# Shaping a minibinder against L-2-amino-thiazoline-4-carboxylic acid hydrolase

A proline lodged in a helix is the most distinctive residue of this site on L-2-amino-thiazoline-4-carboxylic acid hydrolase from Chloroflexota. Around it lie methionines, leucines and basic side chains.

Target sequence: MLGMPHSRRWNKLLADSHGRQAASTIMLNAQGEYQQLMAVVPSIPARTHALRNCLKTRIYPGLALYRALLEDSPDTAQTLNLVERLLRADFFSGISRGIRLMNSLPDPFPLIRPVLKMMTRQQYLPGSQMVIEDSPDCFAINTTHCFTLDVLTALNARELTTLYCKTDDWLSEALPKVHWLRTKTLARGDKLCDFRWCRYV

Starting minibinder: MKKYTEDEAVAELLEAAKTKGDVDSVVEVLRELAPDLTDEQEEFFRESLRSFRKHMGGSSDSSLVDFLSFILDPLGIDLDDDN

That proline is the target's Pro114, and the 83-residue binder approaches it and its neighbours with helices 3 and 4. Each design edits the template, meaning the best binder so far. All structures and outcomes here are computed from models of the interface, not measured.

## 1. Asp66→Thr/Pro74→Ala

What do Asp66→Thr/Pro74→Ala do in helix 4? They bring a predicted loss. Threonine still rests against target Arg97 and Leu101 but cannot form aspartate's salt bridge to Arg97. Ala74 loosens contact with target Val115 and loses a backbone hydrogen bond to Gln122. Either edit could be responsible.

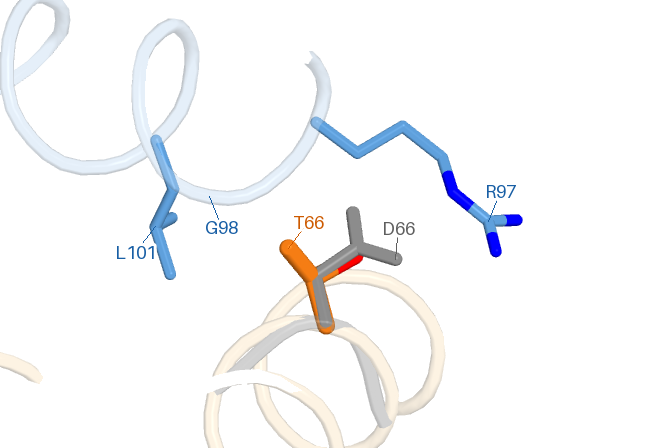
Asp66→Thr beside target Arg97 and Leu101, with the old side chain gray, the new one orange and target residues blue. Dashes in these pictures mark polar contacts in a single prediction; some don't hold up in repeat predictions, and the text doesn't count them.

## 2. His55→Phe/Asp73→Pro

How does His55→Phe/Asp73→Pro fare, in helices 3 and 4? It is predicted to be beneficial and becomes the template. Position 55 leaves target Pro110 for Leu105 and Leu111, suitable partners for a nonpolar ring, while position 73 gives up a faint touch on Ile95. The pose also shifts, adding hydrogen bonds to target Gln122 and Gly98, so the cause may not be local.

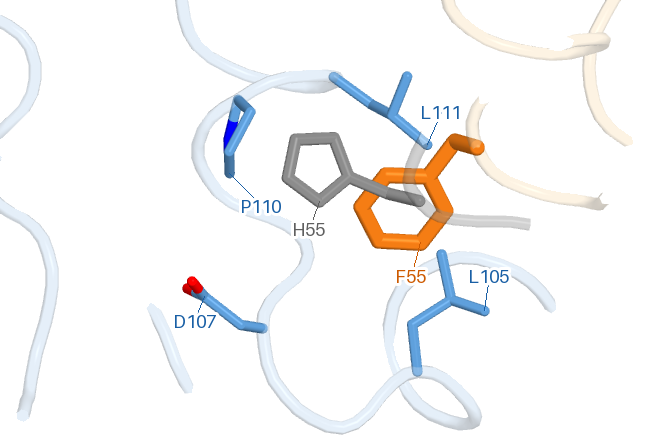
His55→Phe among target Leu105, Pro110 and Leu111.

## 3. Phe55→Tyr/Ile71→Thr

What if both helices gain a hydroxyl, through Phe55→Tyr/Ile71→Thr? A large predicted loss follows. Tyr55 keeps the leucine contacts, but the smaller Thr71 only grazes target Val115, and binder Phe67 loses Met102 and Leu111. Looser hydrophobic packing along helix 4 is a plausible cause.

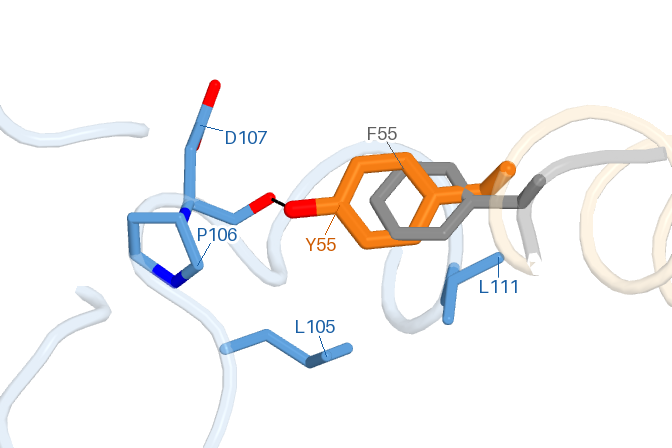
Phe55→Tyr beside target Leu105 and Leu111.

## 4. Phe67→Tyr/Pro74→Ala

And Phe67→Tyr/Pro74→Ala, in helix 4? The pair is predicted to stabilize the complex and is carried forward. Tyrosine retains target Met102 and Leu111, lets go of Leu101, and adds a hydrogen bond to the Leu111 backbone. Ala74 keeps only Met119 of proline's partners. As the pose shifts, binder Glu47 finds a salt bridge to target Lys117, which may also contribute.

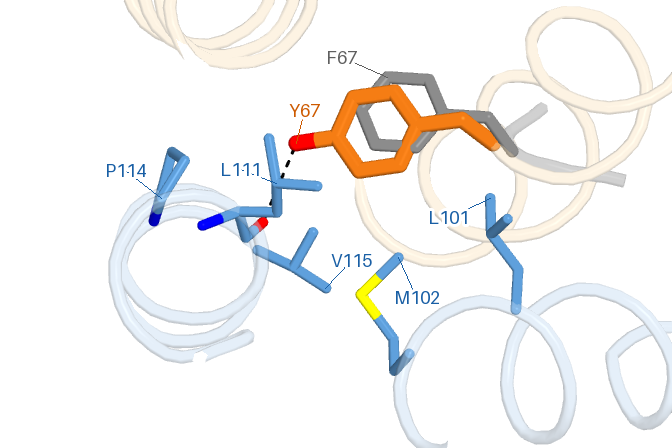
Phe67→Tyr among target Met102, Leu111 and Val115.

## 5. Tyr67→Asp/Asp78→Leu/Asp81→Asn

What comes of rearranging charges in helix 4 and the following loop, with Tyr67→Asp/Asp78→Leu/Asp81→Asn? The predicted loss is large, and the binder cannot be placed reliably. In the template, Asp78 meets target His49 and Asp81 pairs with target Lys56. Removing those acids could hurt, as could putting a charge in the ring's nonpolar niche.

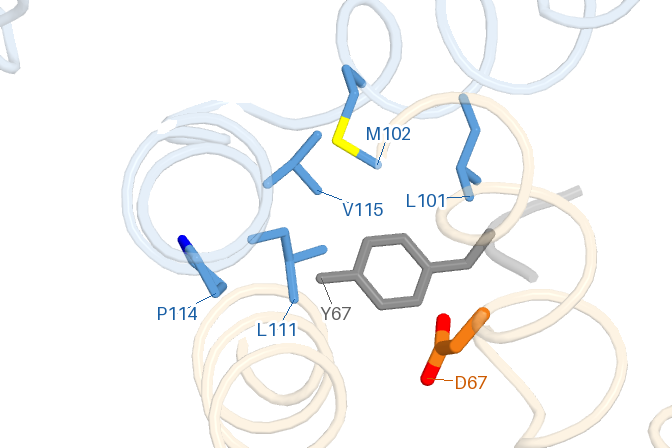
Tyr67→Asp laid onto the template's pose, near target Met102 and Leu111.

## 6. Phe45→Leu/Phe70→Leu/Leu75→Glu

How do helices 3 and 4 respond to Phe45→Leu/Phe70→Leu/Leu75→Glu? The edits are predicted to be strongly deleterious, leaving no trustworthy pose. The template's Phe70 spans target Gly98, Ile99, Met102 and Val115, while Leu75 and, faintly, Phe45 meet Met118. Smaller or charged side chains probably cover this greasy surface poorly.

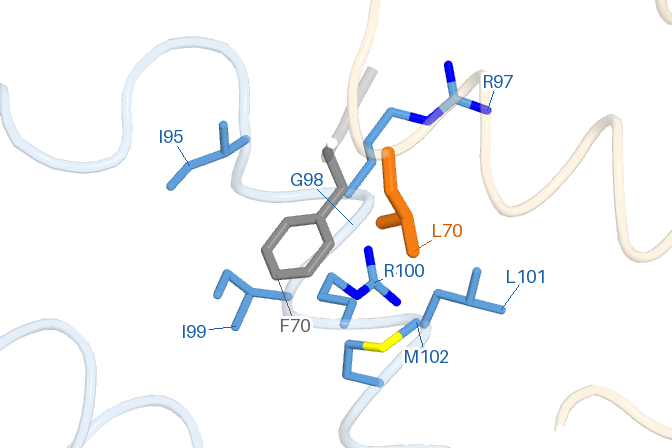
Phe70→Leu laid onto the template's pose, near target Gly98, Ile99 and Met102.

## 7. Ser51→Ala/Asp66→Thr

What about Ser51→Ala/Asp66→Thr, one edit in each helix? This is predicted to destabilize the complex greatly. Position 51 only brushes the target around Pro110 before and after, whereas Thr66 again forfeits the Arg97 salt bridge. Binder Ile71 also loses target Met118, and Ile77 its backbone hydrogen bond to target His49.

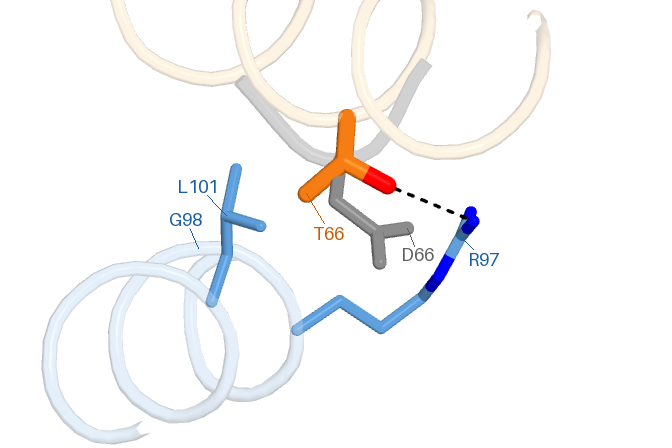
Asp66→Thr next to target Arg97, Gly98 and Leu101.

## 8. Phe52→Leu/Ser63→Ala/Leu79→Phe

Where does Phe52→Leu/Ser63→Ala/Leu79→Phe lead, across both helices and the loop? To a large predicted loss. These positions make at most glancing contacts, before or after, so they explain little directly. Elsewhere, binder Phe44 moves from target Lys117 and Arg121 to Pro114 and Val115, and Glu47 loses its salt bridge, suggesting an indirect effect.

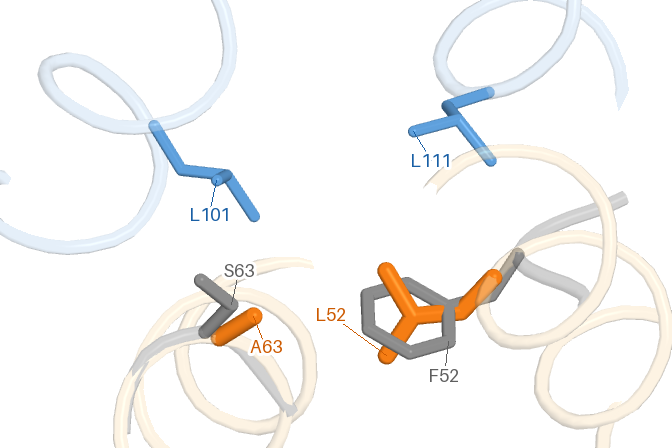
Phe52→Leu/Ser63→Ala near target Leu101 and Leu111.

## 9. Glu40→Asp/Ala74→Pro

What if Glu40→Asp/Ala74→Pro shortens a helix 3 acid and restores the helix 4 proline? The result is a predicted loss. Asp40 keeps the salt bridge to target Arg121 but no longer lies along that side chain. Pro74 adds target Val115 and a backbone hydrogen bond to Gln122, so extra contacts do not guarantee a better design.

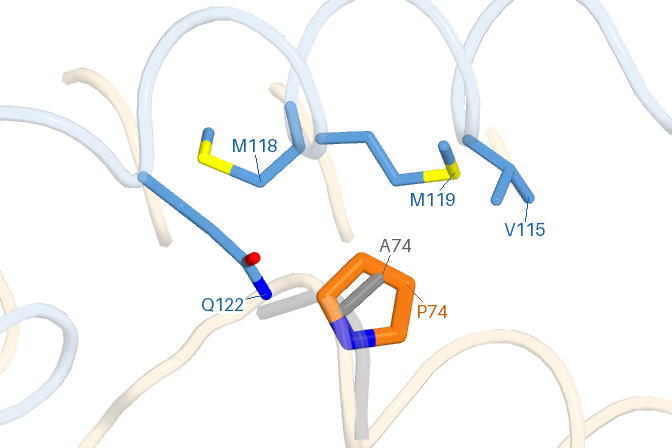
Ala74→Pro among target Val115, Met119 and Gln122.

## 10. Glu40→Trp/Glu47→Trp/Ala74→Gln

How is added bulk on both helices received, in Glu40→Trp/Glu47→Trp/Ala74→Gln? It is predicted to be highly deleterious. The tryptophans lie against target Arg121 and Lys117, but the salt bridges to both vanish. Gln74 gains target Val115 and a backbone hydrogen bond to Gln122, apparently too little to replace charge pairing.

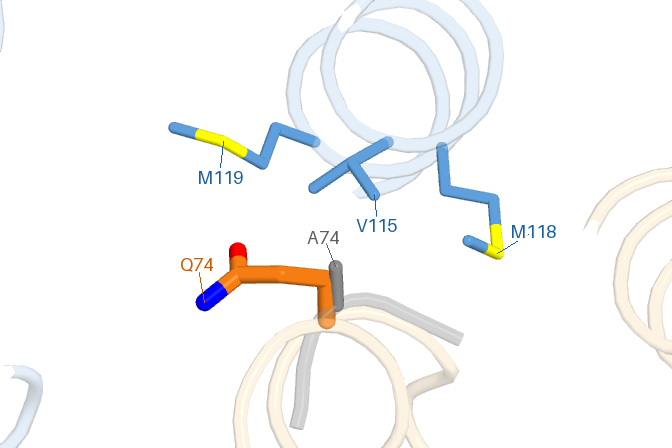
Ala74→Gln beside target Val115, Met118 and Met119.

## 11. Glu6→Asn/Asp66→Tyr

What follows from Glu6→Asn/Asp66→Tyr, in helices 1 and 4? A large loss is predicted. Position 6 surrenders only a marginal touch on target Gly94. Tyr66 still meets Arg97 and Leu101, but a neutral ring cannot make the salt bridge, which seems the costlier change.

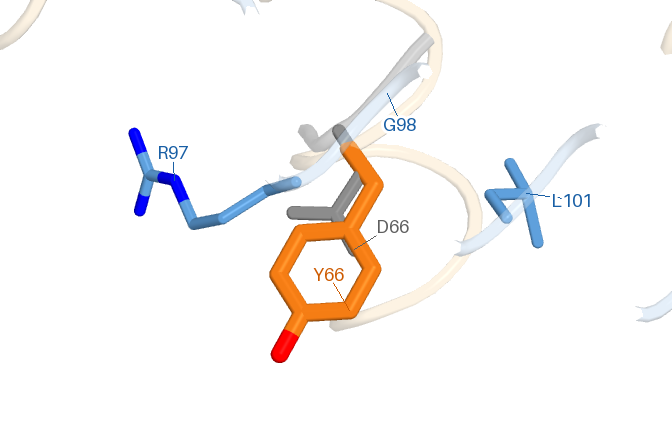
Asp66→Tyr beside target Arg97 and Leu101.

## 12. Asp66→Thr/Tyr67→Leu

And editing neighbours in helix 4, with Asp66→Thr/Tyr67→Leu? This is predicted to destabilize the complex severely, and no dependable pose emerges. Threonine lacks the charge that pairs with target Arg97, and leucine lacks the ring and hydroxyl that suit Met102 and Leu111. Both may matter.

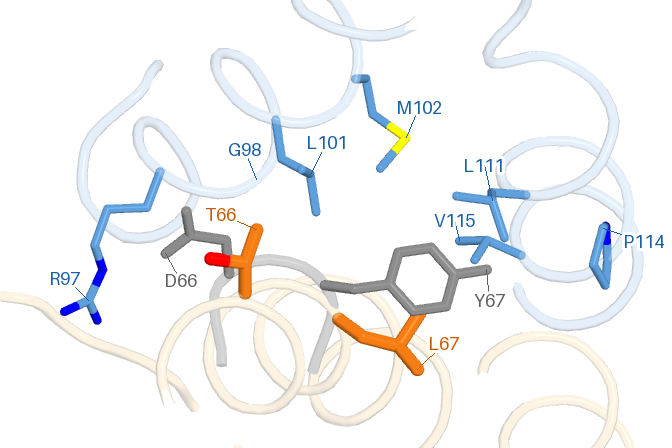
Asp66→Thr/Tyr67→Leu near target Arg97, Met102 and Leu111.

## 13. Asp66→Glu/Asp81→Ser

What happens when Asp66→Glu/Asp81→Ser lengthens the helix 4 acid and removes one from the loop? The predicted loss is large. Glu66 touches target Arg97 and Leu101 yet forms no salt bridge, so geometry appears to matter alongside charge. Ser81 also drops the bridge to target Lys56, and the two effects cannot be separated.

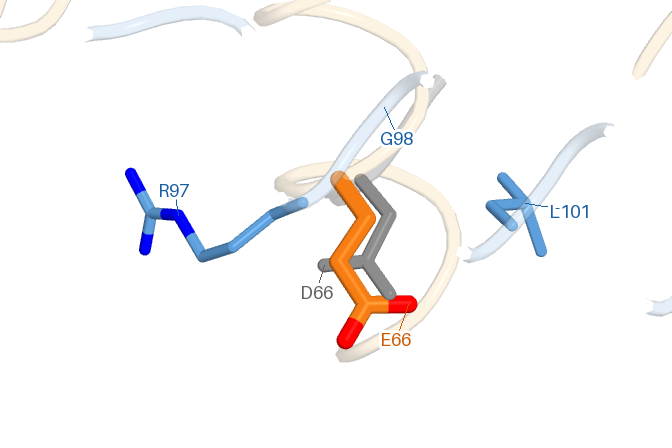
Asp66→Glu next to target Arg97 and Leu101.

## 14. Ser48→Ala/Phe55→His/Ser69→Arg

How does Ser48→Ala/Phe55→His/Ser69→Arg play out across the two helices? It gives a predicted gain and becomes the template. The edited positions keep their target partners: Pro114 for 48, Pro110 for 55 (where phenylalanine also sits by now), and a light touch on Gly94 and Ile95 for 69.

The benefit may be indirect, since binder Met56 and Ser63 now settle against target Leu101, and Ala74 against Met118. Alanine also favors helices and suits proline's nonpolar ring, but no single edit can take the credit.

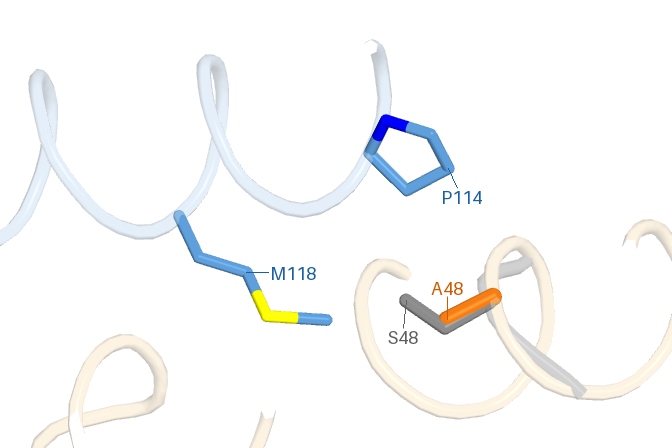
Ser48→Ala beside target Pro114 and Met118.

## 15. Ala48→Leu/Ser51→Glu

What do larger side chains bring to helix 3, in Ala48→Leu/Ser51→Glu? A predicted loss. Leu48 reaches beyond target Pro114 to Val115 and Met118, but binder Ile71 loses those same residues, as though crowded out. Glu51 also lacks serine's hydrogen bond to the backbone of target Pro110.

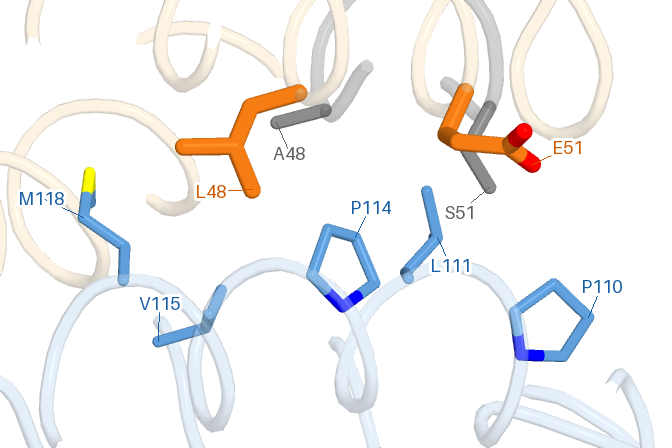
Ala48→Leu/Ser51→Glu among target Pro110, Pro114, Val115 and Met118.

## 16. Phe45→Tyr/Glu47→Tyr/Tyr67→Lys

What of Phe45→Tyr/Glu47→Tyr/Tyr67→Lys, spanning helices 3 and 4? The set is predicted to be strongly deleterious, and the binder's placement becomes uncertain. The template's Phe45 hardly reaches target Met118. Likelier causes are removing the acid that pairs with Lys117 and introducing a charge beside Met102 and Leu111.

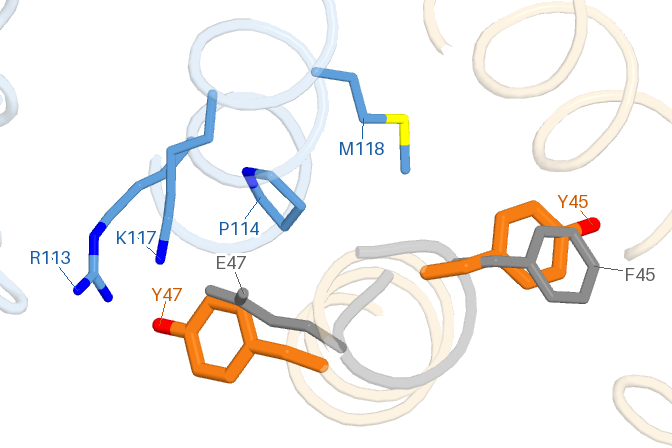
Phe45→Tyr/Glu47→Tyr laid onto the template's pose, near target Pro114, Lys117 and Met118.

## 17. Glu40→Ala/Glu47→Lys

What if helix 3 turns more positive, through Glu40→Ala/Glu47→Lys? The edits are predicted to destabilize the complex. Ala40 loses both the salt bridge and the contact with target Arg121. Lys47 sets a positive charge near target Lys117, probably turning attraction into repulsion.

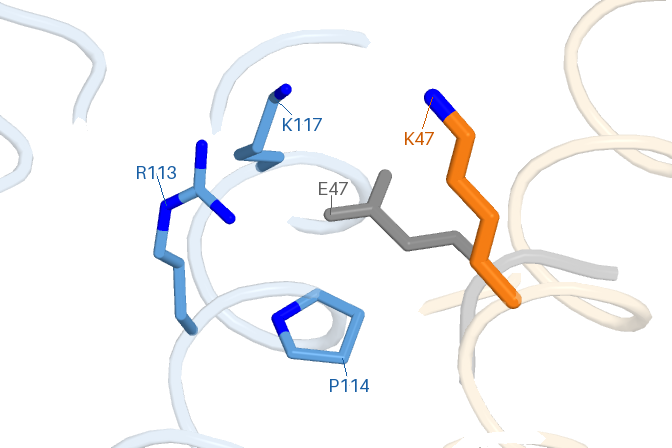
Glu47→Lys near target Arg113, Pro114 and Lys117.

## What this target wants

Design 14 is the best overall, with a large predicted gain over the start. It carries Ser48→Ala/Phe67→Tyr/Ser69→Arg/Asp73→Pro/Pro74→Ala, with position 55 back at histidine.

Final sequence: MKKYTEDEAVAELLEAAKTKGDVDSVVEVLRELAPDLTDEQEEFFREALRSFRKHMGGSSDSSLVDYLRFILPALGIDLDDDN

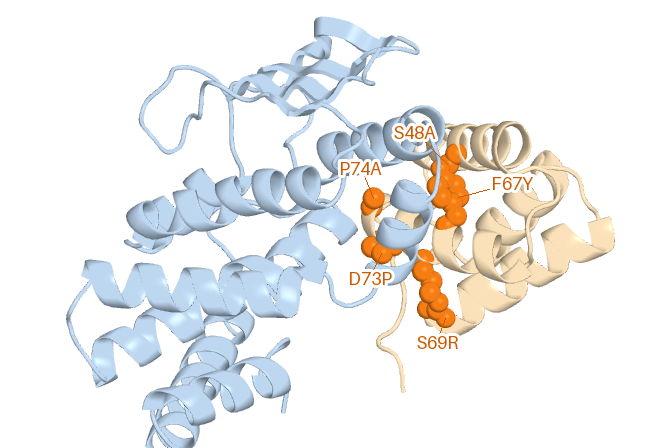
The final complex, with the target pale blue, the binder pale orange and side chains that differ from the start as orange spheres.

The predictions favor a hydrophobic centre on binder helix 4. Tyr67 covers target Met102 and Leu111 while hydrogen bonding to the latter's backbone, and Phe70 lies across Gly98, Ile99, Met102 and Val115. Nonpolar Ile71, Ala74 and Leu75 cover the target's Val115, Met118 and Met119. On helix 3, the favored arrangement has aromatic Phe44 against target Met118, a small residue at 48 facing Pro114, and Ser51 bonding to the Pro110 backbone.

Around that centre, the predictions favor acids matched to the target's bases: Glu40 with Arg121, Glu47 with Lys117, Asp66 with Arg97, and Asp81 with target Lys56. Every design replacing Asp66 fares worse, even with glutamate, although each carries other edits too. With the same caution, the predictions argue against removing or reversing these charges, crowding position 48, and putting charged or smaller side chains at 67, 70, 71 and 75.